# Binding a hydrophobic strand and helix with a nanobody

The target, a dienelactone hydrolase family protein from Alphaproteobacteria, poses a mixed chemical problem. Its site combines a hydrophobic strand, a helix rich in leucine and valine, and a polar loop. A binder has to cover nonpolar surface without leaving buried polar groups short of hydrogen-bond partners.

Target sequence: MPAERGWHAAIPVLILVGGADDWTGAEPCRGLAEAARAEGSPVELVVYPGAYHDFDAPNLPVRERRGLAYTVNQDGVAHVGTDPAAREDALRRVPAFLGR

Starting nanobody: QVQLQESGGGLVQAGGSLRLSCAASGTTFSIDYSGWYRQAPGKERELVAGIYSGGTTKYADSVKGRFTISRDNAKNTVYLQMNSLKPEDTAVYYCAVGEGSRGSVIVYAGYWGQGTQVTVSS

All structures and outcomes here are computed, and none is measured in a laboratory. Numbering runs sequentially along each chain and follows no antibody scheme. Every replacement is in the binder, and each candidate is made from the running best.

At the start, binder Y33, Y37, L47 and Y52 gather around the target helix from L91 to G99. The binder's CDR3 loop runs beside the target strand, with I106 and Y108 making backbone hydrogen bonds to target L16 and L14, respectively.

## CDR1 at the helix

My read on Y33V is that it probably costs predicted affinity. Binder Y33 lies against target V94, P95 and L98, whereas the valine variant cannot be placed on the target with confidence. A short, branched side chain may fail to span that patch. The starting design remains the running best.

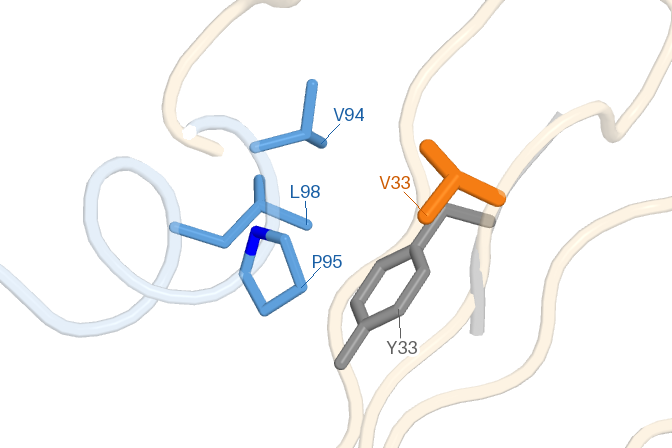
Y33V beside target V94, P95 and L98, with the old side chain in gray, the new one in orange and target residues in blue. Dashes in these pictures mark polar contacts in a single prediction; the text counts only contacts that most of the models share.

## CDR3 along the strand and loops

The I106V variant is expected to leave this binder about as able to bind the target. Binder I106 pairs with the backbone of target L16 and contacts L16 and D56, while valine only grazes target M1, P2 and V13 to I15. The contacts do not explain why this loss is tolerated. Isoleucine stays.

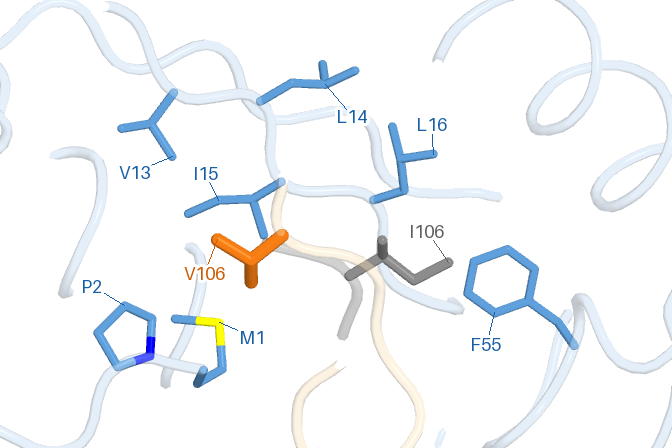
I106V with target M1, P2, V13 to L16 and F55.

R102Q, compared with the running best, is predicted to preserve affinity. Binder R102 hardly reaches target H53, and glutamine hydrogen-bonds to it through the binder's backbone. Neither side chain appears to contribute much, and the replacement is not kept.

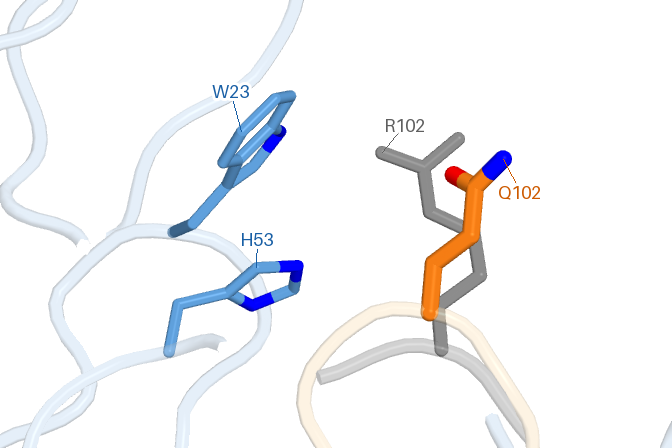
R102Q near target W23 and H53.

It seems that S104Y is inconsequential for modelled binding. Binder S104 skims the surface around target V17 and T24. Tyrosine settles against target V17, T24 and C29 and hydrogen-bonds to the backbone of T24 and G25. These added contacts bring no evident benefit, so serine stays.

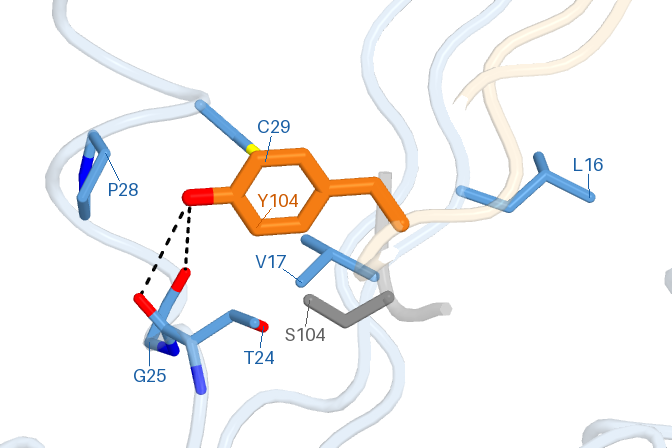
S104Y among target V17, T24, G25 and C29, with the old binder laid onto the new pose.

## CDR2 at the helix

My read on Y52F is a gain in predicted affinity. Binder Y52 touches target L91 and hydrogen-bonds to its backbone. Phenylalanine gives up that bond but contacts target V94 and P95 as well as L91. Removing the hydroxyl plausibly frees the ring to sit better on this nonpolar face. This candidate becomes the running best.

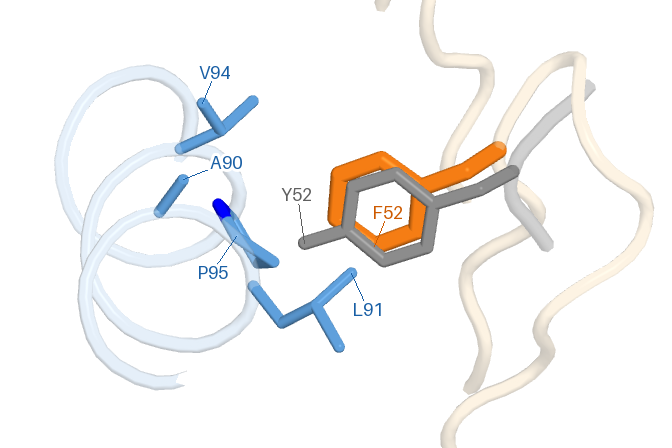
Y52F against target A90, L91, V94 and P95.

## CDR3 near the start of the strand

The Y111R variant is predicted to be better able to bind the target. Binder Y111 rests on target I11, while arginine finds no lasting partner. Elsewhere, the binder's G103 backbone gains a hydrogen bond to target D54, and binder V105 and I106 reach target D56 and M1, respectively. The benefit may therefore be indirect, coming from the way CDR3 settles. R111 is carried forward with F52.

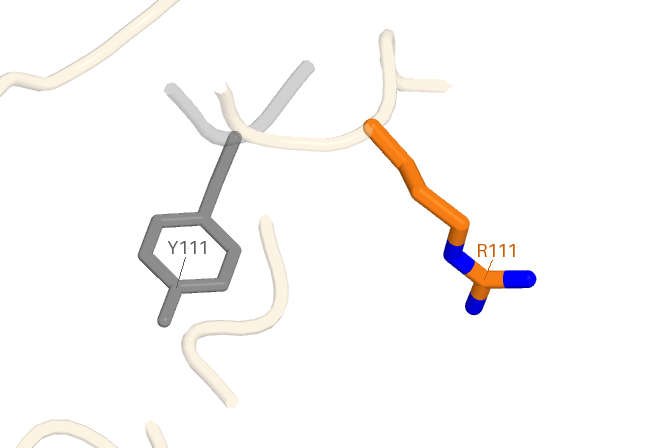
Y111R, with the old binder laid onto the new pose and no target residue close enough to draw.

Y108D, compared with the running best, is predicted to reduce affinity sharply. Binder Y108 now leans on target V13, and with aspartate no reliable binding arrangement emerges. The likely reason is that a broad ring gives way to a small, charged group that is costly to strip of water beside a hydrophobic strand. Tyrosine stays.

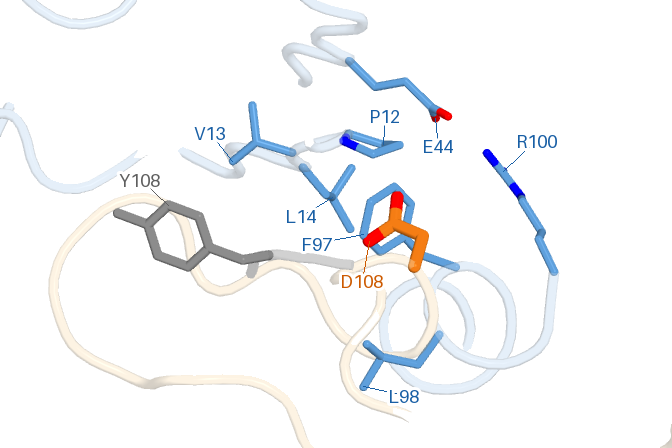
Y108D laid onto the earlier design's pose, near target P12, V13, L14, F97 and L98.

## CDR1 and CDR2 on the helix face

It seems that Y33N, placed in the running best, is unfavorable to predicted binding. Where tyrosine covers target V94, P95 and L98, asparagine reaches only V94. Binder L47 and F52 also lose their contacts with target P95 and L91, respectively, and binder G103 loses its backbone pairing with target D54. New contacts from binder S53 and K58 do not compensate. Together with Y33V, this suggests that the patch needs a large, mostly nonpolar side chain, and Y33 is retained.

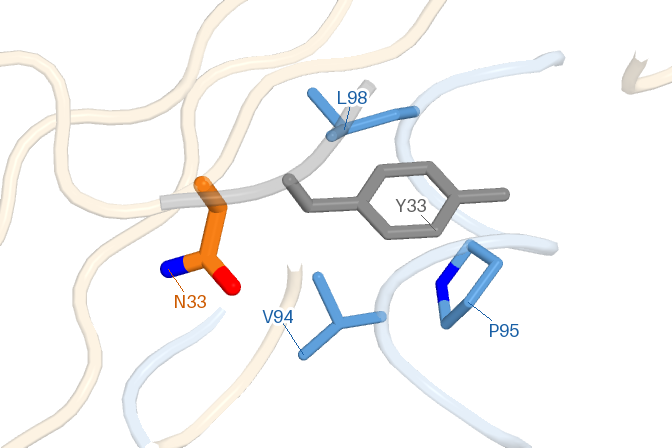
Y33N beside target V94, P95 and L98.

My read on F52Y is a large loss in computed affinity. The restored hydroxyl again bonds to the backbone of target L91, and the ring keeps L91 and P95 but leaves V94. Binder V105 also loses target D56. This reversal supports the idea that nonpolar coverage is worth more here than the hydrogen bond. F52 stays.

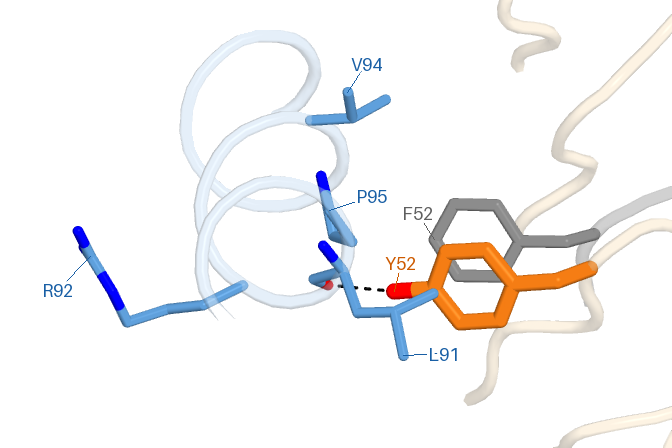
F52Y against target L91, R92, V94 and P95.

## CDR3 from the polar loop to the helix end

The G103A variant is expected to be less able to bind the target. Binder G103 pairs backbone to backbone with target D54, whereas alanine touches target T24 instead. Binder V105 and I106 lose target D56 and I15, although binder K58 gains a bond to the backbone of target L91. Glycine can adopt backbone angles that other residues resist, which may be what the pairing requires. It is retained.

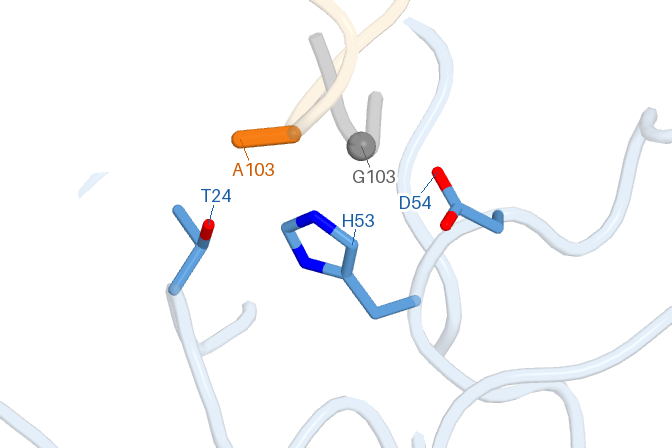
G103A near target T24, H53 and D54.

G98V with A109R, compared with the running best, is predicted to enhance affinity greatly. Binder G98 scarcely meets target L98, and valine makes a real nonpolar contact there. Binder A109 pairs with the backbone of target P12 and touches P12 and F97. Arginine keeps all this, extends along target L98 and R100, and hydrogen-bonds to the backbone of F97 and R100.

These gains apparently outweigh the nearby positive charge of target R100 and some contacts lost by binder T56 and I106. Because the replacements arrive together, neither can take the credit alone. Both enter the running best.

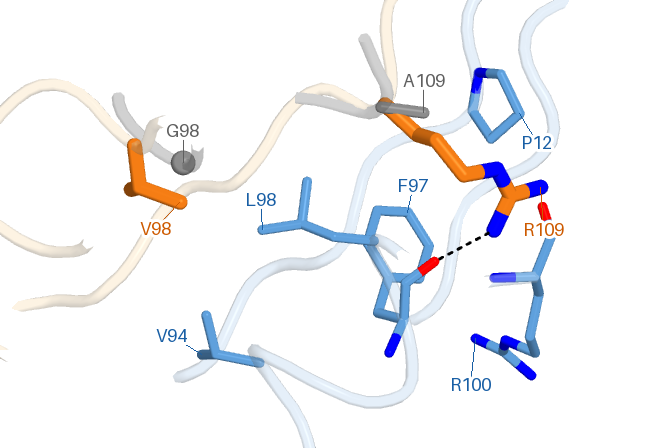
G98V and A109R with target P12, V94, F97, L98 and R100.

It seems that G103Y is strongly unfavorable to modelled binding. Like alanine, tyrosine trades the backbone bonds with target D54 for contact with target T24, and binder V105 again loses target D56. A small and a large side chain break the same pairing, which strengthens the case for glycine. The candidate is dropped.

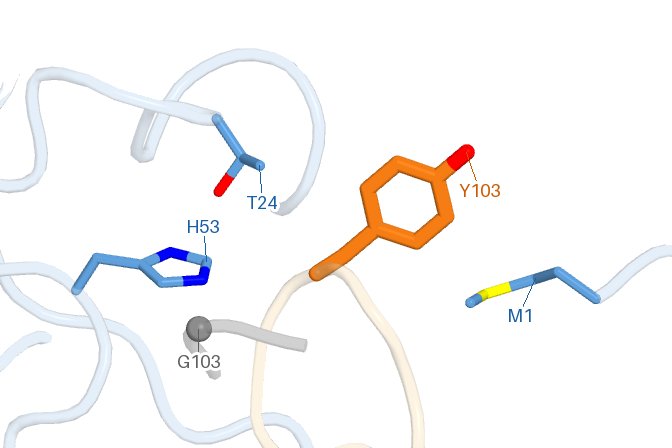
G103Y near target M1, T24 and H53, with the old binder laid onto the new pose.

My read on Y108F with R109A is a loss in predicted affinity. Binder F108 keeps target V13 but loses the tyrosine's contact with I11. Binder A109 retains the pairing with target P12 and contact with F97, yet gives up arginine's reach to L98 and R100 and its hydrogen bonds at the helix end. That shortening is a plausible cause, but the two effects are not separated. Neither replacement is kept.

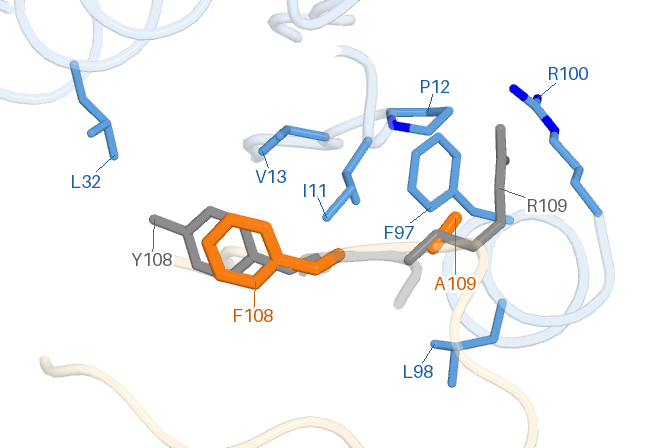
Y108F and R109A with target I11, P12, V13, F97, L98 and R100.

## CDR3 at the strand edge

The V105P variant is predicted to be far less able to bind the target. In the running best, it is binder V105 that pairs with the backbone of target L16, while also contacting L16 and D56. Proline lies against target I15, V17 and C29, and the binder shifts. Binder I106 takes over the pairing, while binder G103 and T56 lose bonds to target D54 and R87. Proline lacks an amide hydrogen and restricts the backbone, so it probably disrupts the alignment of the strands. Valine stays.

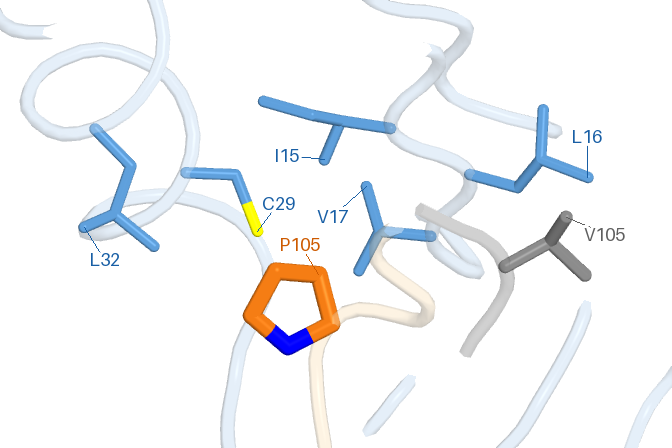
V105P by target I15, L16, V17, C29 and L32, with the old binder laid onto the new pose.

R109F, compared with the running best, is predicted to reduce affinity greatly. Phenylalanine still touches target P12 and R100, but loses the backbone pairing with P12, the contacts with F97 and L98, and the hydrogen bonds at the helix end. Farther away, binder G103 and S104 lose target D54 and V17. A rigid ring seems a poor substitute for a flexible chain tipped with hydrogen-bond donors. R109 stays.

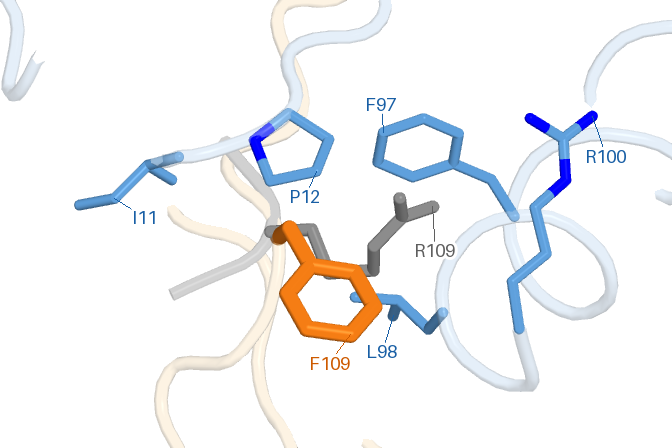
R109F among target I11, P12, F97, L98 and R100.

It seems that I106L is unfavorable to computed binding. Binder I106 now sits against target L32, whereas leucine meets target I15. The side chains are isomers, so shape is the likely issue: isoleucine branches next to the backbone, which suits a strand. Valine shares that branching and is tolerated in the starting design, though with different contacts. Isoleucine is retained.

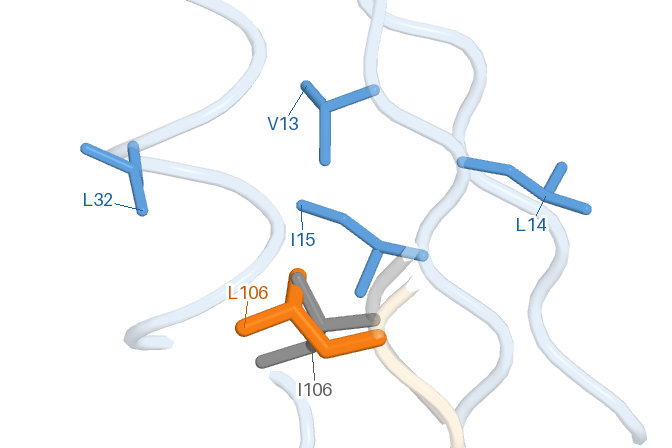
I106L with target V13, L14, I15 and L32.

## The CDR3 turn and adjoining strand

My read on R102K is no real difference in predicted affinity. Arginine and lysine both just brush target H53 and D54. As with glutamine, the side chain appears to matter little, and the running best is unchanged.

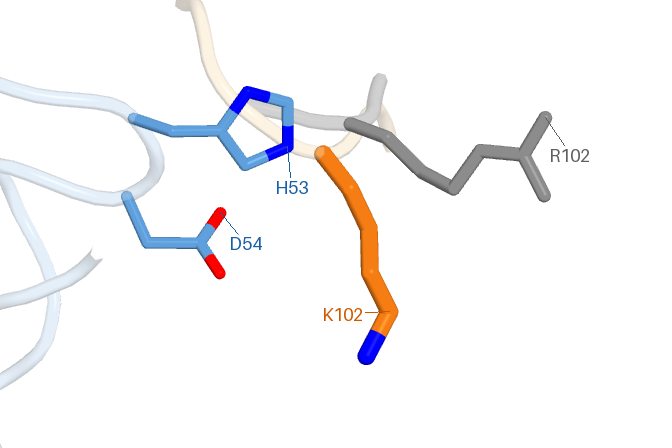
R102K near target H53 and D54.

The variant with V105P and Y108F is expected to be much less able to bind the target. Proline again gives up the pairing with target L16, contacting target V17 and C29 as the binder shifts. Binder residue 108 leaves target I11 and V13 to pair with L14 and touch L16 and V94. Binder S104 gains polar contacts, but binder G103 loses its pairing with target D54, and binder I106 loses target L32. Since V105P alone is similarly damaging, proline may be enough to explain the result. The candidate is set aside.

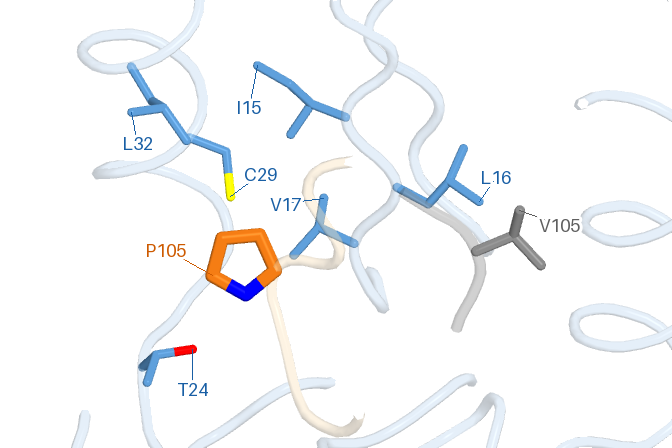
V105P in the double variant, near target L16, V17, T24, C29 and L32, with the old binder laid onto the new pose.

R102S with G103S, compared with the running best, is predicted to reduce affinity. Binder S102 makes a backbone hydrogen bond to target H53, which arginine only skims. Binder S103 exchanges glycine's bonds to target D54 for contact with T24, and binder V105 loses target D56. The resemblance to G103A and G103Y points toward position 103, though neither serine is tested alone. Neither is kept.

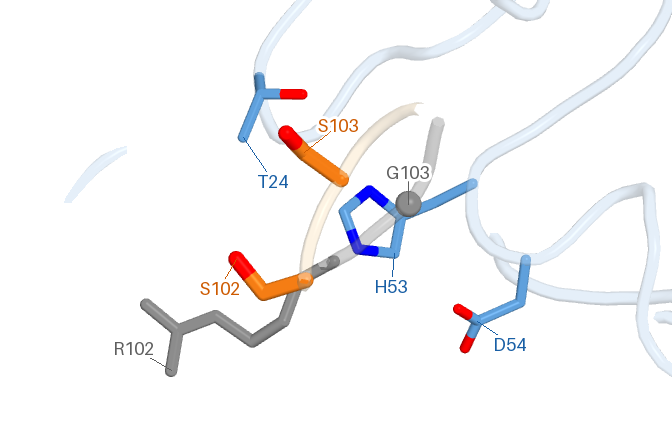
R102S and G103S near target T24, H53 and D54.

## The whole interface

The overall best design carries Y52F, G98V, A109R and Y111R. It is predicted to bind far better than the starting nanobody, and its interface is modelled with confidence.

Final sequence: QVQLQESGGGLVQAGGSLRLSCAASGTTFSIDYSGWYRQAPGKERELVAGIFSGGTTKYADSVKGRFTISRDNAKNTVYLQMNSLKPEDTAVYYCAVVEGSRGSVIVYRGRWGQGTQVTVSS

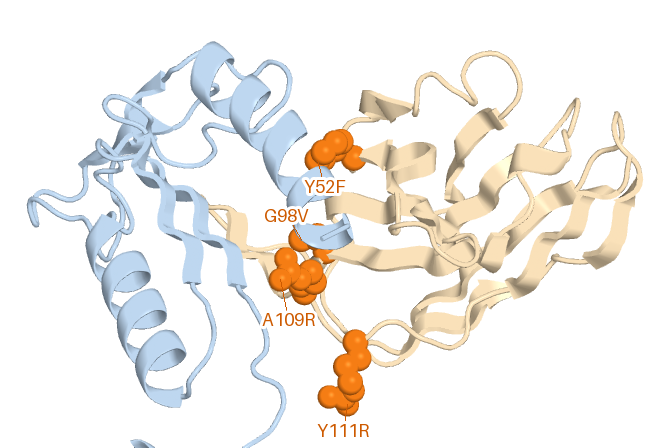
The final complex, with the target in pale blue, the binder in pale orange and the side chains that differ from the start as orange spheres.

On the target helix, the predictions favor broad nonpolar coverage of L91, V94, P95 and L98. That means a large aromatic at binder position 33 and phenylalanine over tyrosine at 52, supported by binder Y37, L47 and W112. At the helix end, they favor binder V98 and R109 as a pair, combining a compact hydrophobe with a long hydrogen-bond donor. They also prefer arginine to tyrosine at binder position 111, apparently for indirect reasons.

Along the target strand, the predictions favor an extended CDR3 whose V105, V107 and R109 pair with the backbone of target L16, L14 and P12. Binder I106 supplies a β-branched side chain for target L32, binder Y108 an aromatic ring for target I11 and V13, and binder G103 a flexible backbone for target D54. Binder position 102 tolerates glutamine or lysine.

The changes to avoid in the binder are smaller residues at 33, a side chain at 103, proline at 105, leucine at 106, aspartate at 108 and phenylalanine at 109. Overall, the predictions favor a binder that covers the hydrophobic helix while keeping its backbone paired along the strand.